Redesigning a minibinder for a PD-(D/E)XK nuclease family transposase

The target is a PD-(D/E)XK nuclease family transposase from Parabacteroides.

Target sequence: MPFFDKKEEECETGLDYWLYTLKYMEQLKTIPFKGQKALFERLEKLAKIVNLNKKERMEYEECLKVYRDNQNTWDYAIEKGYQEGVEKGLEDGLKKGMEQGLEQGLEQGLERGLEQGLFQGVRQVALNMKRKGMEVSAIMECTGLDAGTIAEL

Starting binder sequence: SAEERRLKRLILRRGRELDERLAAEAARNPGSPEIQLQNLIVRHFYQLARYLFRGELPALEAEIAAE

Here is the predicted structure of the unmutated complex.
């Protein structure tokens, strides 16, 4: 969308918000994880401007509730992954010879820790949905996990 | 309006393309939580767009296919 350049606060219509959100969906892989969370929260704003019927609103609100009920879990998983990455990077740097530089060990530990934290976060989200009695198909759709994984939770 | 309808088609076409791409990528990378989250985000975007435009969806999808 090279011609759409409104900022979020400049959006006036529902289509403006949709185009704004689409622009950042096109760039999703270049956005930091916190920005990806912000994009999910923007979907909530879009839902406020649309006229959903009763069934559609219930279905959308269930998916949104999954994300919101687990927002602290997402935040915790990210922070824990960052902490573990820093700790592992420092430990690896000290063990493997101090001349290599702390920066490389920290970088590797951060990447690994963030990956583990996100995985734990997705599983915790699915577990919370399961505990609330949500259907497996809804859990699969909202989390991306397969039915076998959800059954083992 | 004709412009509104064109923008709805753009949103649906790009949303479907993104959803399909991220779903395929997530299937190839089941152990990557980052890719799984990206798939979740795009899926919600596409699903919400389909719900928003559902009254026009058959016509919009036919127009997209004709392009």
């Amino acid at each position: 969308m090279p011609f759409f350049d409104k900022k979020e606060e400049e959006c006036e219509t529902g289509l403006d918000y949709w185009l704004y959100t689409l622009k950042y969906m096109e760039q999703l892989k270049t956005i930091p994880f916190k920005g990806q969370k912000a994009l999910f929260e923007r979907l909530e704003k879009l839902a406020k401007i649309v006229n959903l019927n009763k069934k559609e609103r219930m279905e959308y609100e269930e998916c949104l509730k999954v994300y919101r009920d687990n927002q602290n879990t997402w935040d915790y998983a990210i922070e824990k992954g960052y902490q573990e990455g820093v700790e592992k990077g420092l430990e690896d740097g000290l063990k493997k010879g101090m001349e290599q530089g702390l920066e490389q060990g920290l970088e590797q530990g951060l990447e690994r820790g963030l990956e583990q934290g996100l995985f734990q976060g997705v599983r915790q989200v699915a577990l919370n949905m399961k505990r609330k009695g949500m259907e497996v198909s809804a859990i699969m759709e909202c989390t991306g996990l397969d039915a076998g994984t959800i059954a083992e939770l | 309006s004709a412009e509104e309808r064109r923008l709805k088609r753009l949103i649906l076409r790009r949303g479907r393309e993104l959803d399909e791409r991220l779903a395929a990528e997530a299937a190839r990378n089941p152990g990557s939580p980052e890719i799984q989250l990206q798939n979740l985000i795009v899926r919600h975007f596409y699903q919400l767009a389909r719900y928003l435009f559902r009254g026009e969806l058959p016509a919009l999808e036919a127009e997209i296919a004709a392009e």

Every structure and outcome here is computed, with nothing measured in a lab.

Problem: Does p.Leu52Glu, in the binder's second helix, weaken or strengthen its association with the target?

Solution: It is predicted to strengthen it greatly, and the variant becomes the working design. Both leucine and glutamate rest against the target's Trp18 and Val50, so the contacts don't explain the gain. Elsewhere, the binder picks up the target's Phe33, Leu39 and Phe40 and lets go of its Met1, which may mean that the second helix seats better.

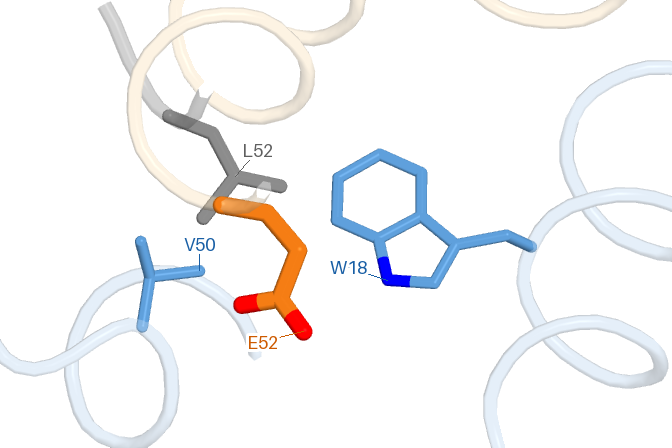
The change p.Leu52Glu beside Trp18 and Val50, with the old side chain gray, the new one orange and the target's residues blue. Dashes in these pictures mark polar contacts in a single prediction; only those that persist from model to model count as bonds in the text.

Problem: Does combining p.Ile11Val in the first helix with p.His44Tyr and p.Glu52Asp in the second make a stronger binder?

Solution: No, it is predicted to be weaker, and all three are dropped. The smaller valine keeps the target's Trp18 but loses its Leu19. Tyrosine preserves histidine's hydrogen bond to the target's Tyr60 while trading Cys63 for Glu44, and aspartate adds a hydrogen bond to Trp18. Thinner hydrophobic packing could be the cost, but this round cannot separate the changes.

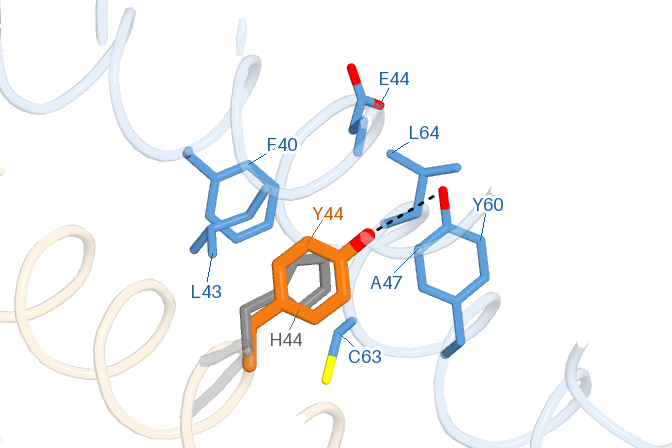
The change p.His44Tyr among the target's Phe40, Leu43, Glu44, Tyr60 and Cys63.

Problem: Is it correct to say that p.Gln47Phe, in the second helix, outperforms the working design?

Solution: No, predicted performance is on par, so glutamine stays. It only grazes the target's Tyr60 and Cys63, whereas phenylalanine settles against Tyr60. Pairing two aromatic rings looks attractive, but here it brings no clear benefit.

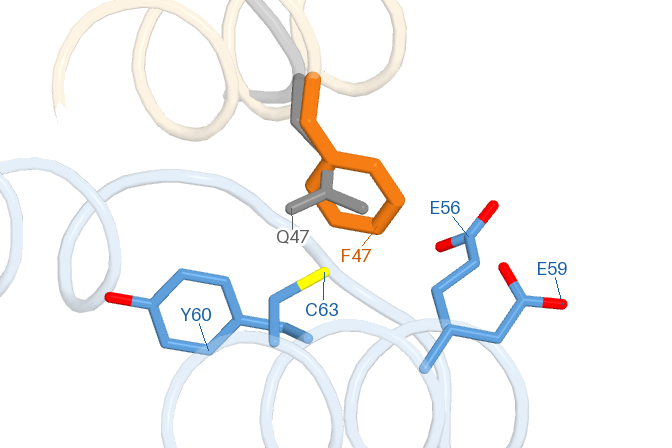
The change p.Gln47Phe near the target's Glu56, Glu59, Tyr60 and Cys63.

Problem: Should the second-helix combination of p.Ile35Glu, p.Glu52Trp and p.Arg54Tyr be considered a downgrade?

Solution: Yes, a large predicted downgrade, and it is discarded. Tryptophan adds contact with the target's Ile49, but neither of the other new side chains finds a lasting partner. The salt bridge from binder Arg54 to target Glu56 disappears, as does the hydrogen bond from binder Gln38 to target Lys29. Those polar links may be worth more than the added bulk.

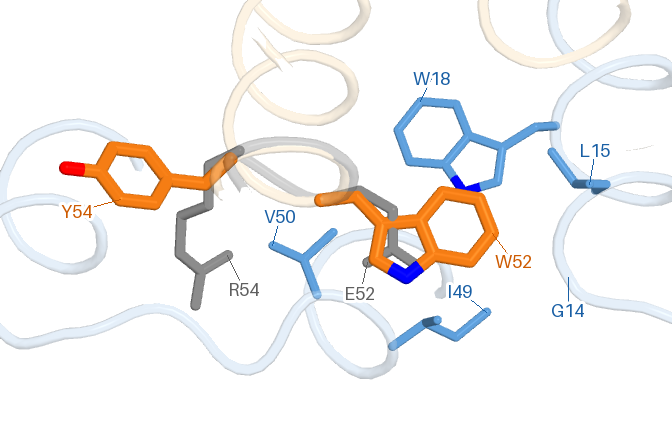
The changes p.Glu52Trp and p.Arg54Tyr near the target's Trp18, Ile49 and Val50, with the old binder laid onto the new pose.

Problem: Would a variant with p.Leu10Val and p.Arg14Tyr in the first helix and p.Gln38Trp in the second be preferred for engaging the target?

Solution: No, the working design is predicted to bind far better and stays. The variant cannot be placed reliably, so its contacts are unknown. Before the changes, binder Arg14 forms a salt bridge with target Glu26, and binder Gln38 hydrogen-bonds to target Lys29. Bulky aromatics plausibly disrupt both links.

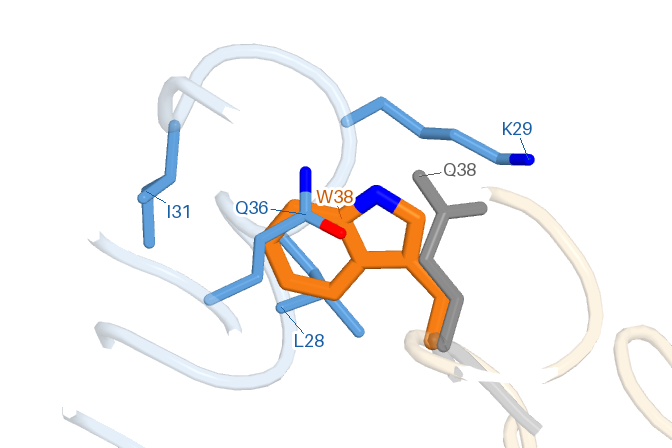
The change p.Gln38Trp near the target's Leu28, Lys29, Ile31 and Gln36, with the variant laid onto the earlier design's pose.

Problem: Does p.Leu10Tyr, in the first helix, weaken or strengthen the association?

Solution: It does neither in the prediction, and leucine is retained. Leucine skims the target's Met1, Leu19 and Leu22, while the larger tyrosine leans firmly on Leu22. The binder also shifts its pose, with no net advantage.

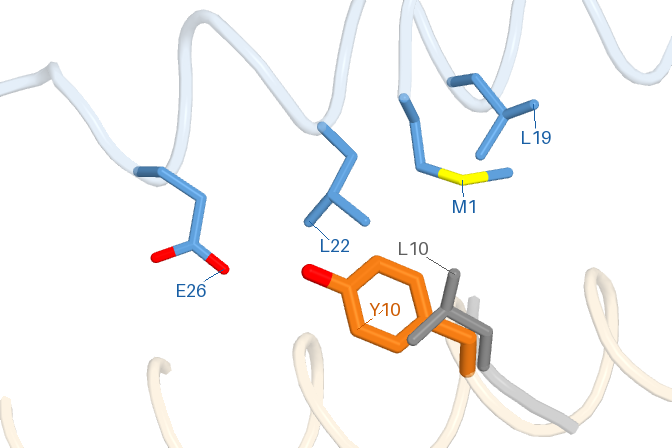
The change p.Leu10Tyr beside the target's Met1, Leu19, Leu22 and Glu26.

Problem: Is a variant with p.Arg14Gln, p.Gln38Thr and p.Phe45Met, spanning both helices, a stronger binder?

Solution: No, it is predicted to be much weaker and is set aside. No dependable bound arrangement emerges, so only what is removed offers clues. The binder gives up the charge that pairs with target Glu26, the amide that reaches target Lys29, and a ring nestled among the target's Trp18, Thr21, Leu22 and Met25. Any of these losses could matter.

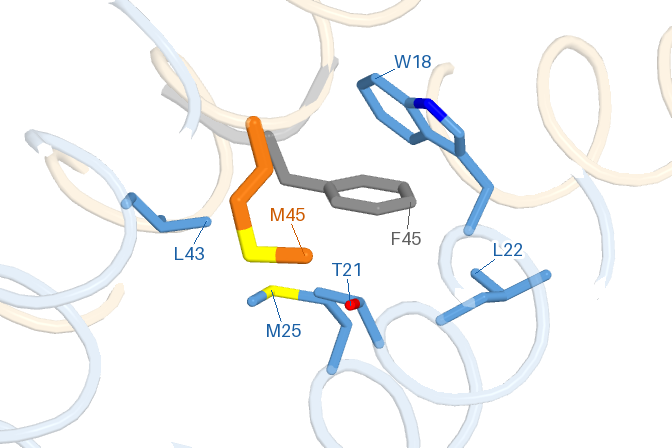
The change p.Phe45Met among the target's Trp18, Thr21, Leu22, Met25 and Leu43, with the variant laid onto the earlier design's pose.

Problem: Is it correct to say that a variant with p.Val42Ala, p.Gln47Phe and p.Tyr51Ala, all in the second helix, outperforms the working design?

Solution: Yes, it is predicted to, and all three changes carry forward. Phenylalanine now lies along the target's Glu56, Glu59 and Tyr60. Binder Ala51 gives up tyrosine's hydrogen bond to target Glu59 and most of its packing, while binder position 42 remains a glancing contact. Since p.Gln47Phe alone makes no clear difference, one reading is that trimming the tyrosine a turn away gives the new ring room, though either alanine might help independently.

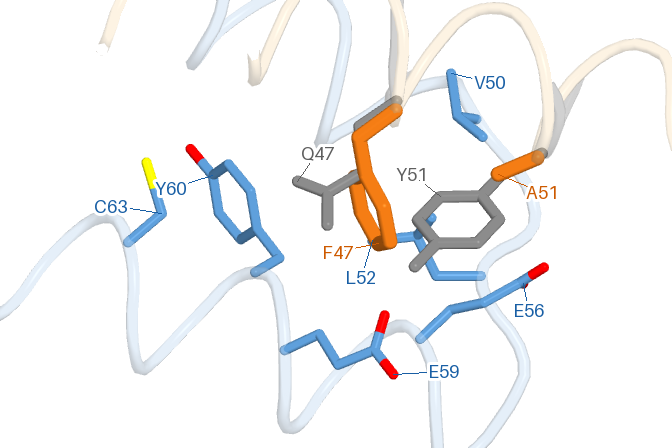
The changes p.Tyr51Ala and p.Gln47Phe near the target's Leu52, Glu56, Glu59 and Tyr60.

Problem: Should p.Leu18Ile in the first helix, with p.Ala49Lys and p.Glu52Asp in the second, count as a downgrade?

Solution: Yes, a predicted downgrade, so none is kept. Isoleucine holds the target's Met25 and adds its Glu26. Aspartate hydrogen-bonds to target Trp18 but loses target Val50. Lysine meets Trp18 just as alanine does, and a long, charged side chain may fit poorly there, although the contacts single out no cause.

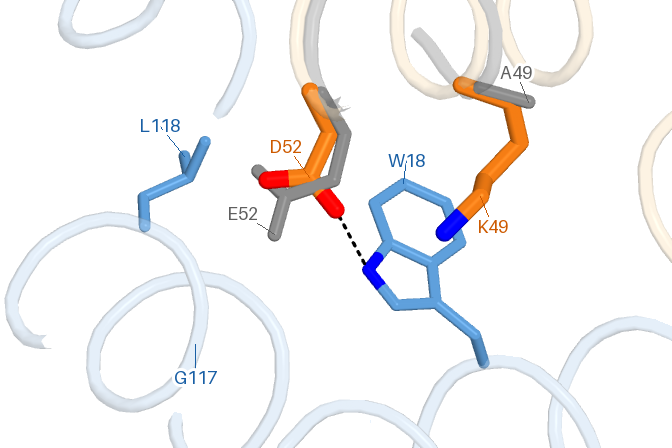
The changes p.Glu52Asp and p.Ala49Lys near the target's Trp18, Gly117 and Leu118, with the old binder laid onto the new pose.

Problem: Would p.Leu10Tyr be preferred when made in the current working design?

Solution: No, neither version is predicted to bind better, so leucine remains. Tyrosine turns light contact with the target's Met1 and Leu22 into closer packing and reaches its Pro2. As before, extra contact at this spot seems to count for little.

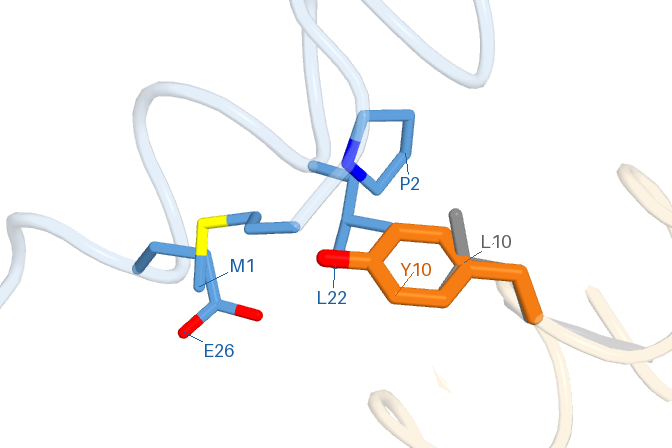
The change p.Leu10Tyr beside the target's Met1, Pro2, Leu22 and Glu26.

Problem: Does p.Ile11Glu in the first helix, together with p.Ile41Val and p.Leu48Met in the second, weaken or strengthen the association?

Solution: It is predicted to weaken it sharply, and the variant, which has no trustworthy placement, is dropped. All three original side chains cover hydrophobic surface. Binder Ile11 sits on the target's Trp18 and Leu19, binder Ile41 on a patch including its Met25, Leu28 and Phe40, and binder Leu48 on its Trp18, Leu43 and Ala47. Burying a charge while reshaping the nearby packing probably spoils that fit.

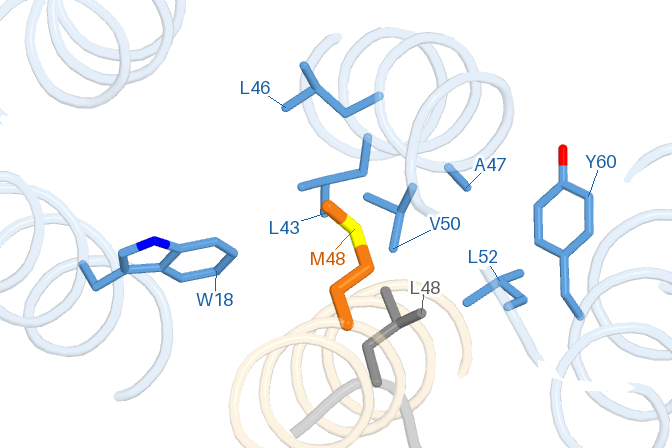
The change p.Leu48Met among the target's Trp18, Leu43, Leu46, Ala47 and Val50.

Problem: Is the p.Gly55Pro variant, altered in the second helix, a stronger binder?

Solution: No, it is expected to bind about as well, and glycine stays. Neither residue keeps up contact with the target. Proline restricts the backbone and often disturbs helices, but this position appears to tolerate it.

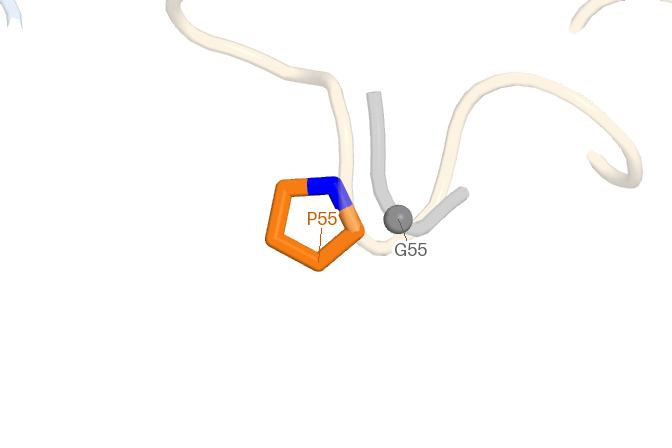
The change p.Gly55Pro, with no target residue close enough to draw.

Problem: Is it correct to say that a variant with p.Glu4Val and p.Ile11Phe in the first helix and p.Gln38Met in the second outperforms the working design?

Solution: No, it is predicted to underperform and is not adopted. Phenylalanine spreads across the target's Leu15, Trp18, Leu19 and Leu22, but binder Arg14 loses its hold on that last leucine, and valine lacks glutamate's contact with target Leu15. Methionine keeps glutamine's neighbors without its hydrogen bond to target Lys29. The broader packing apparently fails to offset these losses.

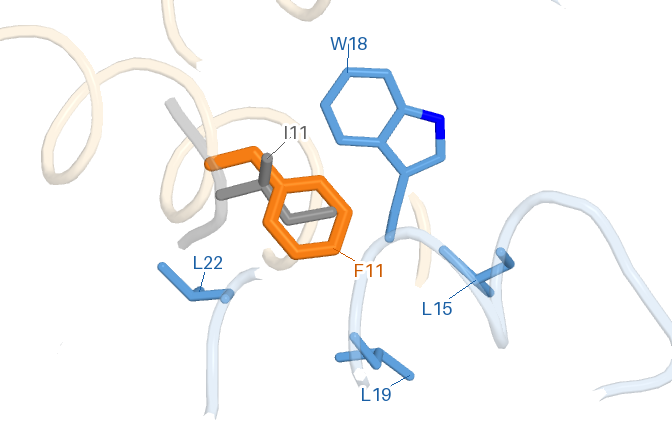
The change p.Ile11Phe against the target's Leu15, Trp18, Leu19 and Leu22.

Problem: Should p.Phe45Leu, in the second helix, be considered a downgrade?

Solution: Yes, a severe one in the prediction, so phenylalanine stays. Leucine still meets the target's Trp18, Thr21 and Met25 but no longer reaches its Leu22 or Leu43. The effects spread: binder Leu48 also loses target Leu43, and binder Gln38 parts from target Lys29. This single change suggests that hydrophobicity alone is insufficient, and that the pocket needs the ring's size and shape.

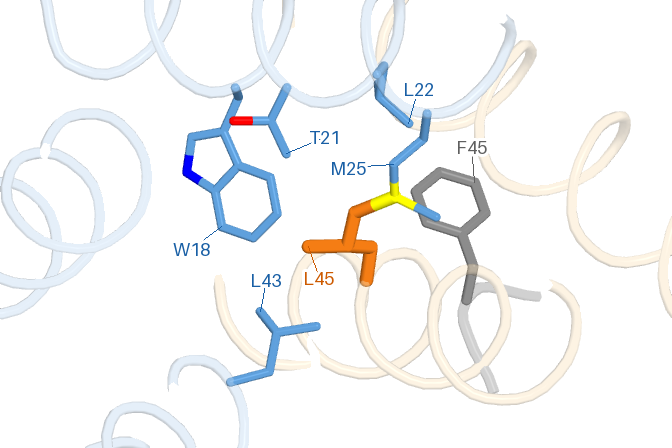
The change p.Phe45Leu among the target's Trp18, Thr21, Leu22, Met25 and Leu43.

Problem: Would p.His44Leu, also in the second helix, be preferred for engaging the target?

Solution: Yes, it is predicted to bind better and joins the working design. Histidine at this stage touches the target's Tyr60 and Cys63. Leucine keeps both and adds the target's Phe40 and Leu43. These surroundings are largely nonpolar, so a branched hydrocarbon probably suits them better than a polar ring.

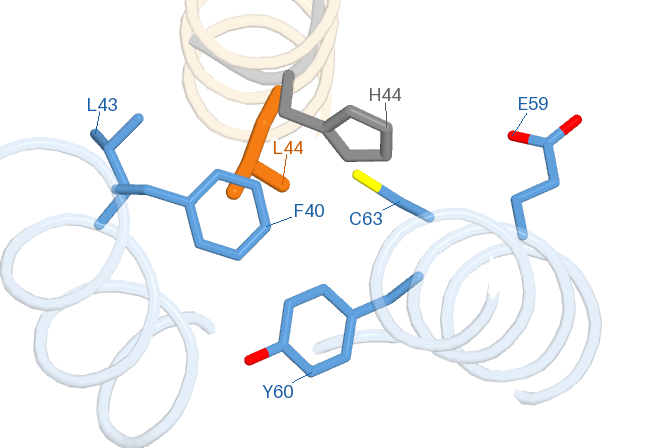
The change p.His44Leu among the target's Phe40, Leu43, Tyr60 and Cys63.

Problem: Do p.Arg14Tyr and p.Leu18Tyr in the first helix, with p.Ala42Ser in the second, weaken or strengthen the association?

Solution: Together they are predicted to weaken it, and they are left behind. Binder Tyr14 contacts the target's Met1, Pro2 and Leu22, and binder Tyr18 covers its Leu22, Met25 and Glu26. Serine, like alanine, only brushes Met25. The salt bridge to Glu26 is gone, however, and the second helix loses contacts with the target's Thr73 and Trp74. Added aromatic surface may be a poor exchange for that charge pair.

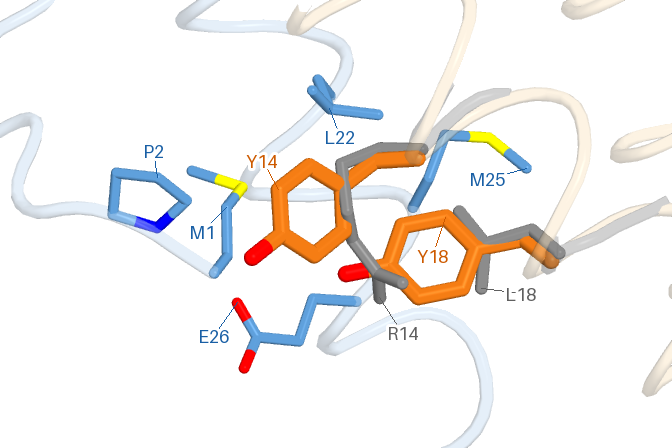
The changes p.Arg14Tyr and p.Leu18Tyr near the target's Met1, Pro2, Leu22, Met25 and Glu26, with the old binder laid onto the new pose.

Problem: Does p.Gln38Leu, in the second helix, make a stronger binder?

Solution: No, predicted binding is weaker, so glutamine remains. Leucine still rests on the target's Leu28 and Gln36 but loses both the packing and the hydrogen bond with its Lys29. Binder Glu34 also loses a hydrogen bond to target Gln36. With only one change in play, this supports a role for glutamine's polar tip.

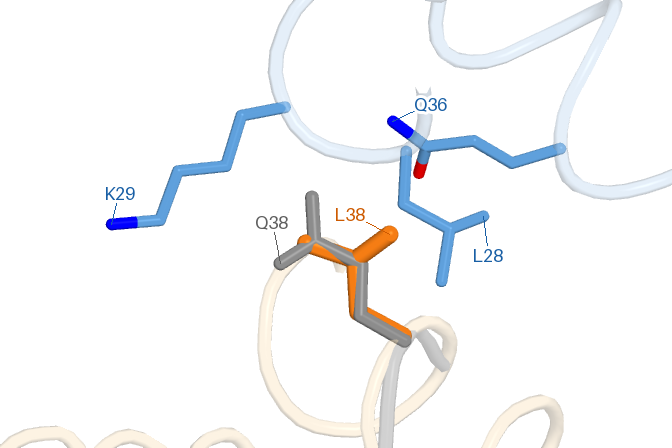
The change p.Gln38Leu beside the target's Leu28, Lys29 and Gln36.

Problem: Is it correct to say that a variant with p.Leu10His, p.Leu48Val and p.Glu52Ala, spread over both helices, outperforms the working design?

Solution: No, it underperforms in the prediction and is discarded. Histidine loses the target's Met1 and hardly reaches its Leu22. Valine trades target Leu43 for Leu46, and alanine keeps target Trp18 but loses Val50. Shorter side chains in the second helix may leave this hydrophobic surface less well covered, though no change is tested alone.

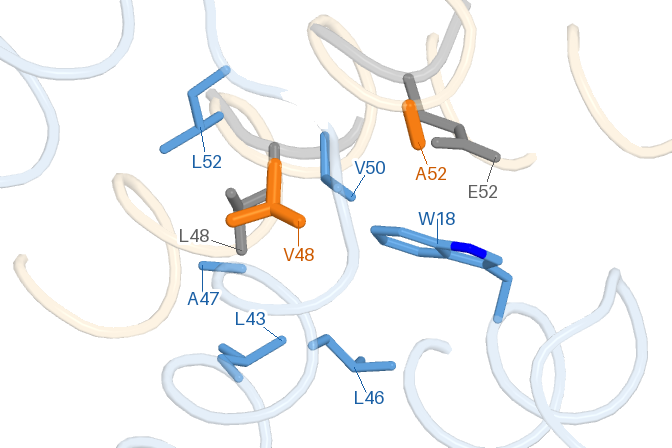
The changes p.Leu48Val and p.Glu52Ala near the target's Trp18, Leu43, Leu46, Ala47 and Val50.

Problem: Should p.Glu52Asp on its own be considered a downgrade?

Solution: No, it is predicted to be essentially a lateral move, and glutamate is kept. The shorter acid maintains contact with the target's Trp18 and Val50 and adds a hydrogen bond to Trp18, without evident benefit. The two earlier setbacks involving this change may therefore owe more to its companions, although the working design differs in those rounds.

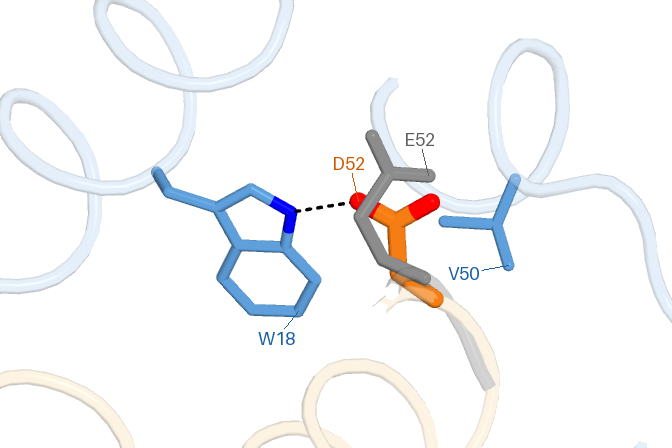
The change p.Glu52Asp beside the target's Trp18 and Val50.

The best design overall carries p.Val42Ala, p.His44Leu, p.Gln47Phe, p.Tyr51Ala and p.Leu52Glu. It is predicted to bind far better than the starting design, and its interface is modelled with confidence.

Final binder sequence: SAEERRLKRLILRRGRELDERLAAEAARNPGSPEIQLQNLIARLFYFLARAEFRGELPALEAEIAAE

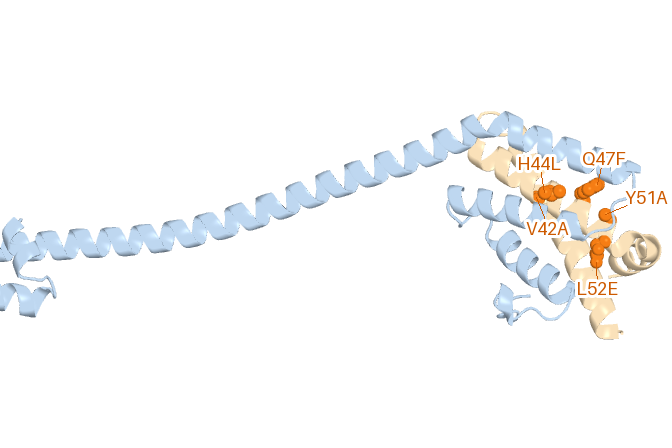
The final complex, with the target pale blue, the binder pale orange and the side chains that differ from the start as orange spheres.

For this target, the predictions favor a closely fitted hydrophobic core. The binder's Phe45 fills the pocket formed by the target's Trp18, Thr21, Leu22, Met25 and Leu43, and leucine is a poor substitute. At binder position 44, leucine does better than histidine against the target's Phe40, Leu43, Tyr60 and Cys63. The binder's Ile11, Ile41 and Leu48 extend this core, though they are only changed in combinations. Its Phe47 is favored as part of a set with Ala42 and Ala51.

Around that core, the predictions favor polar side chains on the binder: Gln38 to hydrogen-bond with target Lys29, and either acid in place of leucine at position 52. Less direct evidence supports keeping binder Arg14 and Arg54 opposite the target's Glu26 and Glu56. The changes to avoid are those that shrink core side chains, put charge among them or swap polar links for bulk. Extra contact alone, as with tyrosine at binder position 10, is no guarantee of better predicted binding.